# Designing an antibody against a Curtobacterium BLUF domain-containing protein

Target, a BLUF domain-containing protein from Curtobacterium: MLSLIYSSVATRSLDDDDLAGLLAQSRRANAENDITGVLLFRNGYFLQLLEGPDQAVRAKMATIKHDDRHTKVTVLTEELIEERQFPEWTMGYPAEDTDVEQAPGYRTTFDDLDAADGTQISSLPALRELIRWFRPSPR

Starting antibody Fv, numbered sequentially along each chain: VH: EVQLVESGGGLVQPGGSLRLSCAASGFKKKSLDIHWVRQAPGKGLEWVAYIYSSGSQTYYADSVKGRFTISADTSKNTAYLQMNSLRAEDTAVYYCARALGKFYGGPSPLAYWGQGTLVTVSS VL: DIQMTQSPSSLSASVGDRVTITCRASQSIAYGVAWYQQKPGKAPKLLIYSTKTLYSGVPSRFSGSRSGTDFTLTISSLQPEDFATYYCQQVAYFPGTFGQGTKVEIK

Nothing here is measured in an assay; all structures and effects on binding are a model's predictions.

1. In what direction, if any, would swapping light-chain serine 50 to glutamate move binding? Prediction: downward. In CDR-L2, Ser50 rests against target Pro87 and Glu88 and hydrogen-bonds to the latter. The mutant has no reliable pose, but a glutamate here plausibly repels target Glu88.

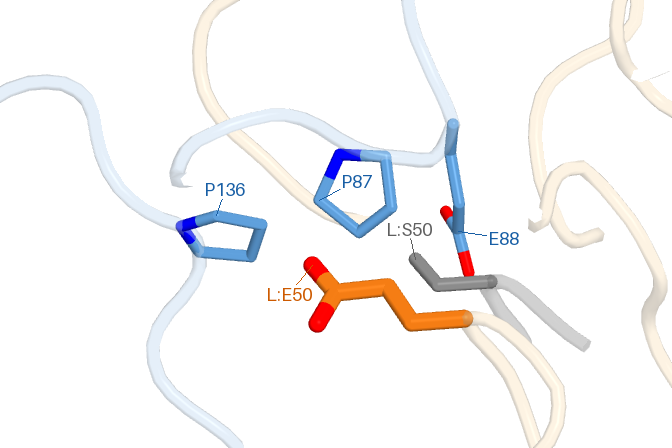
Light-chain serine 50 (gray) to glutamate (orange), with target Pro87, Glu88 and Pro136 (blue). These views use one predicted model apiece and draw its polar contacts as dashes; the text goes by what most predictions agree on, which may be fewer bonds.

2. For binding, is heavy-chain glutamine 57 to glycine an upgrade or a downgrade? Prediction: a downgrade. Gln57, in CDR-H2, lies against target Ala20. The mutant's placement is uncertain; removing the side chain may forfeit that contact and loosen the loop.

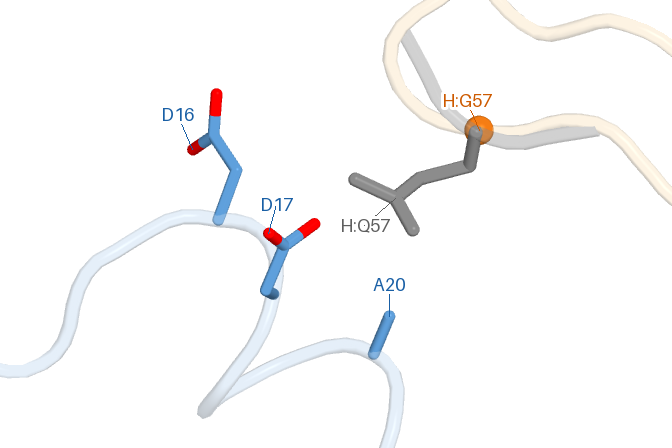
Heavy-chain glutamine 57 to glycine, overlaid on the earlier pose, with target Asp16, Asp17 and Ala20.

3. Does swapping heavy-chain phenylalanine 103 to tryptophan gain or lose affinity against the incumbent, the best design so far? Prediction: it loses affinity. Phe103, in CDR-H3, nestles among target Val38, Phe86, Trp89, Gly92, Tyr93, Pro94 and Phe134. The model cannot place the mutant confidently, perhaps because the larger ring overfills this mostly hydrophobic pocket.

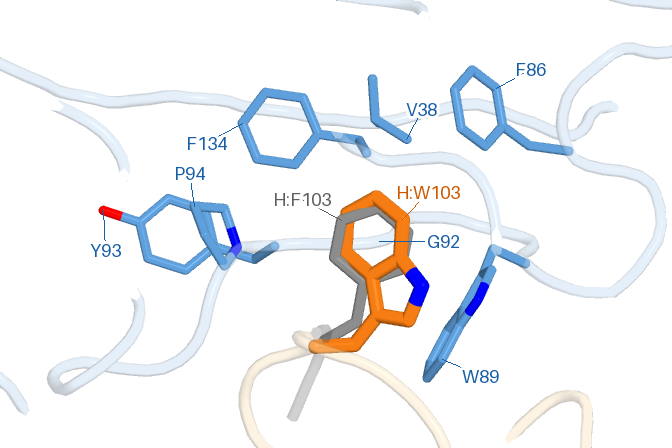
Heavy-chain phenylalanine 103 to tryptophan, with target Val38, Phe86, Trp89, Tyr93 and Phe134.

4. Could heavy-chain serine 108 to tyrosine boost binding? Prediction: no, it likely reduces binding. This CDR-H3 serine sits against target Trp89. No dependable pose emerges with tyrosine, whose ring may need more room than the site offers.

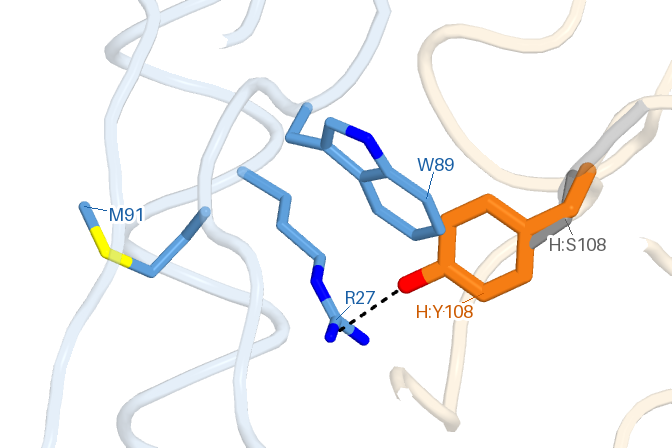
Heavy-chain serine 108 to tyrosine, with target Arg27, Trp89 and Met91.

5. Could heavy-chain tyrosine 52 to serine, with light-chain tyrosine 49 to tryptophan and serine 50 to proline, weaken the interaction? Prediction: yes, they likely weaken it. In CDR-H2, Tyr52 contacts target Ala95 and hydrogen-bonds to the backbone of Glu96. Light-chain framework Tyr49 only grazes target Glu88 and Pro136, while light-chain Ser50 bonds to that glutamate. Serine lacks tyrosine's reach and proline has no hydroxyl, but with simultaneous swaps and an uncertain pose, none can be singled out.

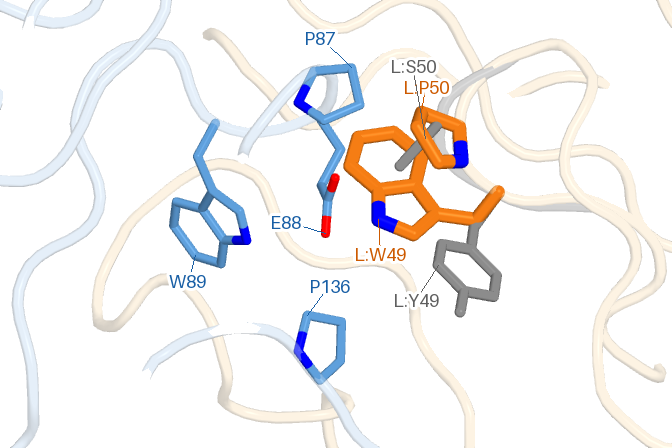
Light-chain serine 50 to proline and tyrosine 49 to tryptophan, overlaid on the earlier pose, with target Pro87, Glu88, Trp89 and Pro136.

6. Which way, if any, would heavy-chain glycine 55 to lysine move binding? Prediction: upward. Gly55, in CDR-H2, hardly reaches target Asp16, whereas lysine lies against it and forms a salt bridge, the likely source of the gain. Heavy-chain Lys102 also picks up contacts with target Thr98 and Phe134. This mutant becomes the incumbent.

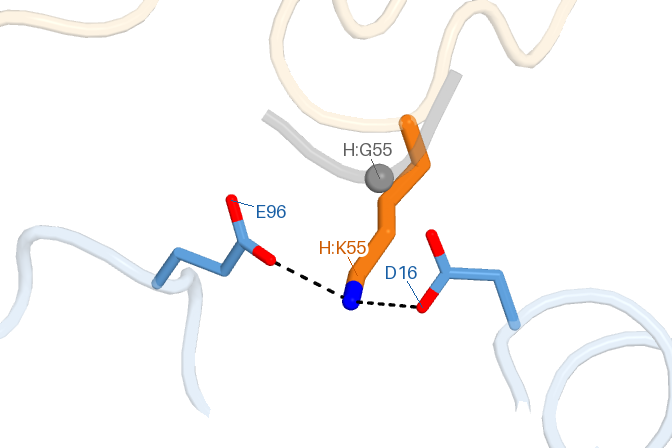
Heavy-chain glycine 55 to lysine, with target Asp16 and Glu96.

7. Is combining light-chain alanine 30 to serine, tyrosine 31 to aspartate and serine 50 to threonine an upgrade or a downgrade? Prediction: a large downgrade. In CDR-L1, Ala30 meets target Asp34, and Tyr31 leans on target Arg84 and Pro87; in CDR-L2, Ser50 bonds to target Glu88. The new contacts are unresolved. Trading a ring for a negative charge near target acids may hurt, though the other swaps could contribute.

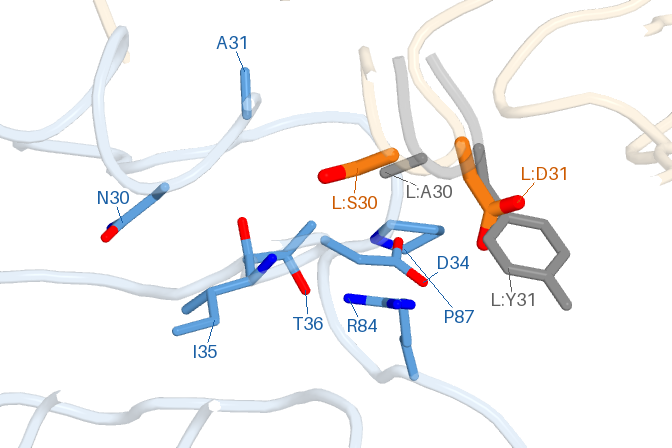
Light-chain alanine 30 to serine and tyrosine 31 to aspartate, with target Asp34, Thr36, Arg84 and Pro87.

8. Does heavy-chain phenylalanine 103 to tryptophan, joined by light-chain valine 33 to lysine and tyrosine 49 to methionine, gain or lose affinity? Prediction: it loses a great deal. Heavy-chain Phe103 fills the pocket, light-chain Tyr49 now touches target Glu88, and Val33 in CDR-L1 has no lasting target contact. No trustworthy pose results. Tryptophan is already unfavorable alone, and lysine may additionally disturb the light chain's own packing.

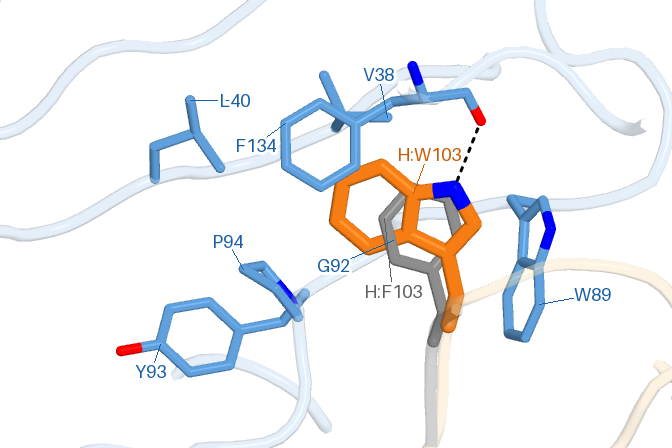
Heavy-chain phenylalanine 103 to tryptophan, with target Val38, Leu40, Trp89, Tyr93 and Phe134.

9. Could heavy-chain lysine 102 to arginine boost binding? Prediction: no, it likely reduces binding. At this CDR-H3 position, arginine keeps the hydrogen bonds to the target backbone at Ala95 and Trp133. It loses the backbone hydrogen bond to target Thr98 and the packing against Phe134, suggesting that shape matters even when charge is preserved.

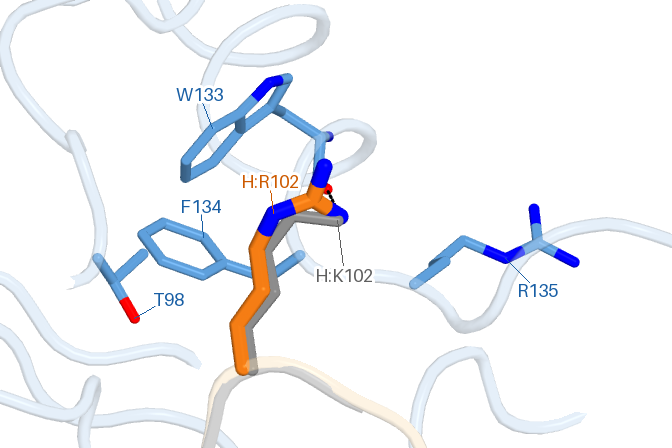
Heavy-chain lysine 102 to arginine, with target Thr98, Trp133, Phe134 and Arg135.

10. Could light-chain serine 56 to threonine weaken the interaction? Prediction: unlikely; it should stay similar. Ser56, in CDR-L2, hydrogen-bonds to the backbone of target Pro138, while threonine makes no steady contact. The salt bridge from light-chain Lys52 to target Glu83 also disappears, so both links may be dispensable. The incumbent keeps serine.

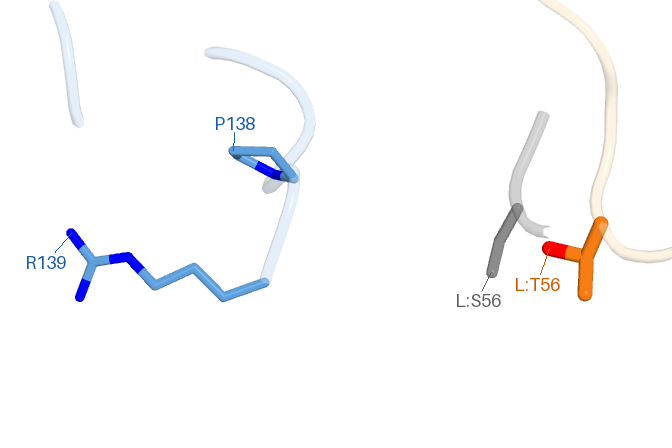
Light-chain serine 56 to threonine, with target Pro138 and Arg139.

11. In what direction, if any, would light-chain tyrosine 93 to leucine move binding? Prediction: upward. Tyr93, in CDR-L3, rests on a target helix at Arg28 and Ala31. Leucine keeps those contacts and reaches target Arg27, although light-chain Ala30 parts from target Asp34. The compact, branched side chain may fit the helix better. The swap joins the incumbent.

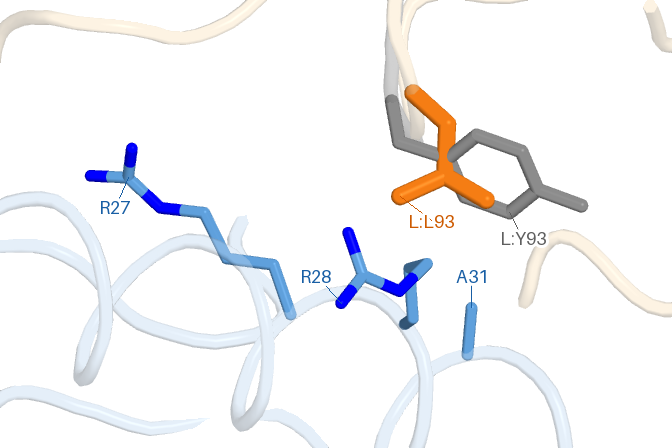
Light-chain tyrosine 93 to leucine, with target Arg27, Arg28 and Ala31.

12. For binding, is heavy-chain lysine 29 to serine an upgrade or a downgrade? Prediction: a large downgrade. Lys29, in CDR-H1, lies against target Asp97. The mutant cannot be positioned reliably; lysine's length and positive charge may help hold the loop beside this acidic stretch.

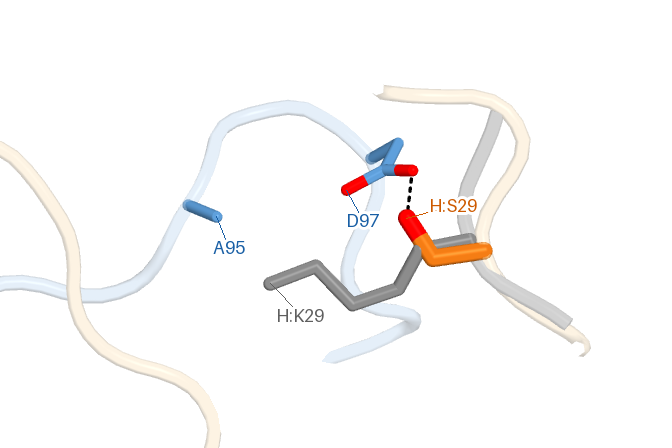
Heavy-chain lysine 29 to serine, with target Ala95 and Asp97.

13. Does light-chain serine 28 to tryptophan gain or lose affinity against the incumbent? Prediction: it loses heavily. Ser28, in CDR-L1, hydrogen-bonds to the backbone of target Ala31, whereas tryptophan finds no steady partner. Light-chain Tyr31 also loses its contact with target Arg84 and its backbone bond to Pro87, and light-chain Arg66 loses its salt bridge to target Asp34. The bulky ring may shift how the whole loop sits.

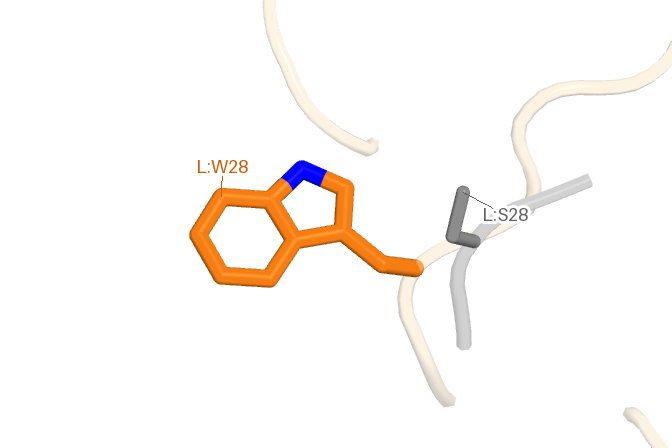
Light-chain serine 28 to tryptophan, with the earlier binder overlaid on the new pose and no target residue near enough to draw.

14. Could heavy-chain phenylalanine 103 to leucine and proline 109 to phenylalanine, with light-chain glycine 32 to phenylalanine, boost binding? Prediction: no, they likely reduce it sharply. In CDR-H3, Phe103 occupies the pocket and Pro109 meets target Glu88; Gly32, in CDR-L1, brushes target Pro87 and Glu88. Leucine may underfill the pocket and the new rings may crowd the target, but no convincing pose is available to separate these possibilities.

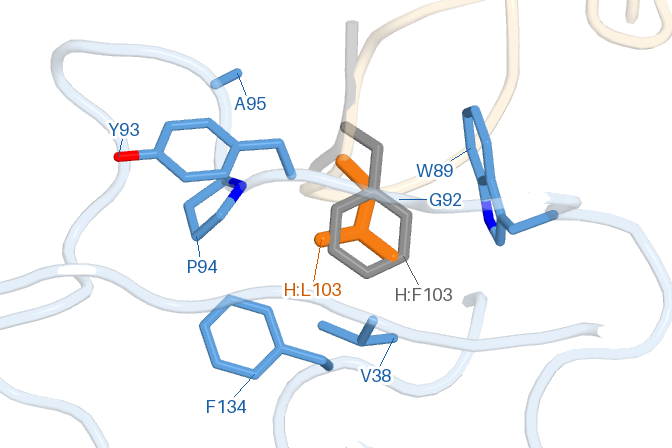
Heavy-chain phenylalanine 103 to leucine, with target Val38, Trp89, Tyr93, Pro94 and Phe134.

15. Could light-chain tyrosine 31 to phenylalanine, leucine 54 to isoleucine and alanine 92 to asparagine weaken the interaction? Prediction: unlikely; they should strengthen it greatly. Light-chain Phe31 keeps target Arg84 and Pro87 and adds Asp34 and Thr36, while the backbone bond to Pro87 passes to light-chain Gly32. In CDR-L3, Ala92 only skims target Thr90, but asparagine hydrogen-bonds to the target backbone at Pro87 and Glu88. Position 54, in CDR-L2, has no steady contact either way. Other contacts shift: heavy-chain Leu100 gains target Pro136, while light-chain Ser28 and Arg66 lose their bonds to target Ala31 and Asp34. Broader packing and the new hydrogen bonds plausibly outweigh the losses, though no swap is tested alone. All three carry forward.

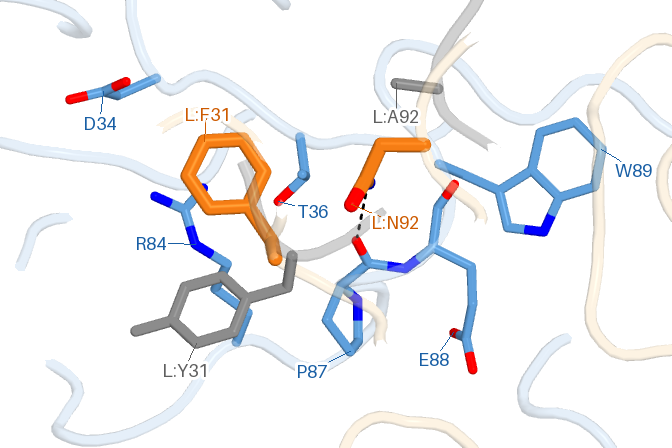
Light-chain tyrosine 31 to phenylalanine and alanine 92 to asparagine, with target Asp34, Thr36, Arg84, Pro87 and Glu88.

The best design overall carries heavy-chain Lys55 and light-chain Phe31, Ile54, Asn92 and Leu93. It is predicted to bind far better than the start, with moderate confidence in the modelled interface.

Final sequence: VH: EVQLVESGGGLVQPGGSLRLSCAASGFKKKSLDIHWVRQAPGKGLEWVAYIYSSKSQTYYADSVKGRFTISADTSKNTAYLQMNSLRAEDTAVYYCARALGKFYGGPSPLAYWGQGTLVTVSS VL: DIQMTQSPSSLSASVGDRVTITCRASQSIAFGVAWYQQKPGKAPKLLIYSTKTIYSGVPSRFSGSRSGTDFTLTISSLQPEDFATYYCQQVNLFPGTFGQGTKVEIK

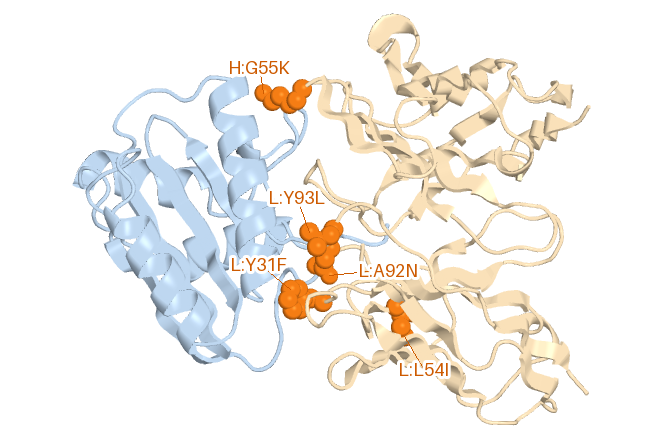
The final complex, with the target pale blue, the binder pale orange and side chains that differ from the start as orange spheres.

What does this target want from a binder? The predictions favor phenylalanine at heavy-chain 103 in the hydrophobic pocket, with lysine rather than arginine beside it at 102. They also favor heavy-chain lysines at 29 and 55, facing target Asp97 and Asp16. On the light chain, they favor leucine at 93 against the target helix and, around target Pro87 and Glu88, a small, polar Ser50 with the combination that includes Phe31 and Asn92. They argue against a negative charge beside target Glu88, against stripping the side chain from heavy-chain Gln57, and against extra aromatic bulk at heavy-chain 103 and 108 or light-chain 28.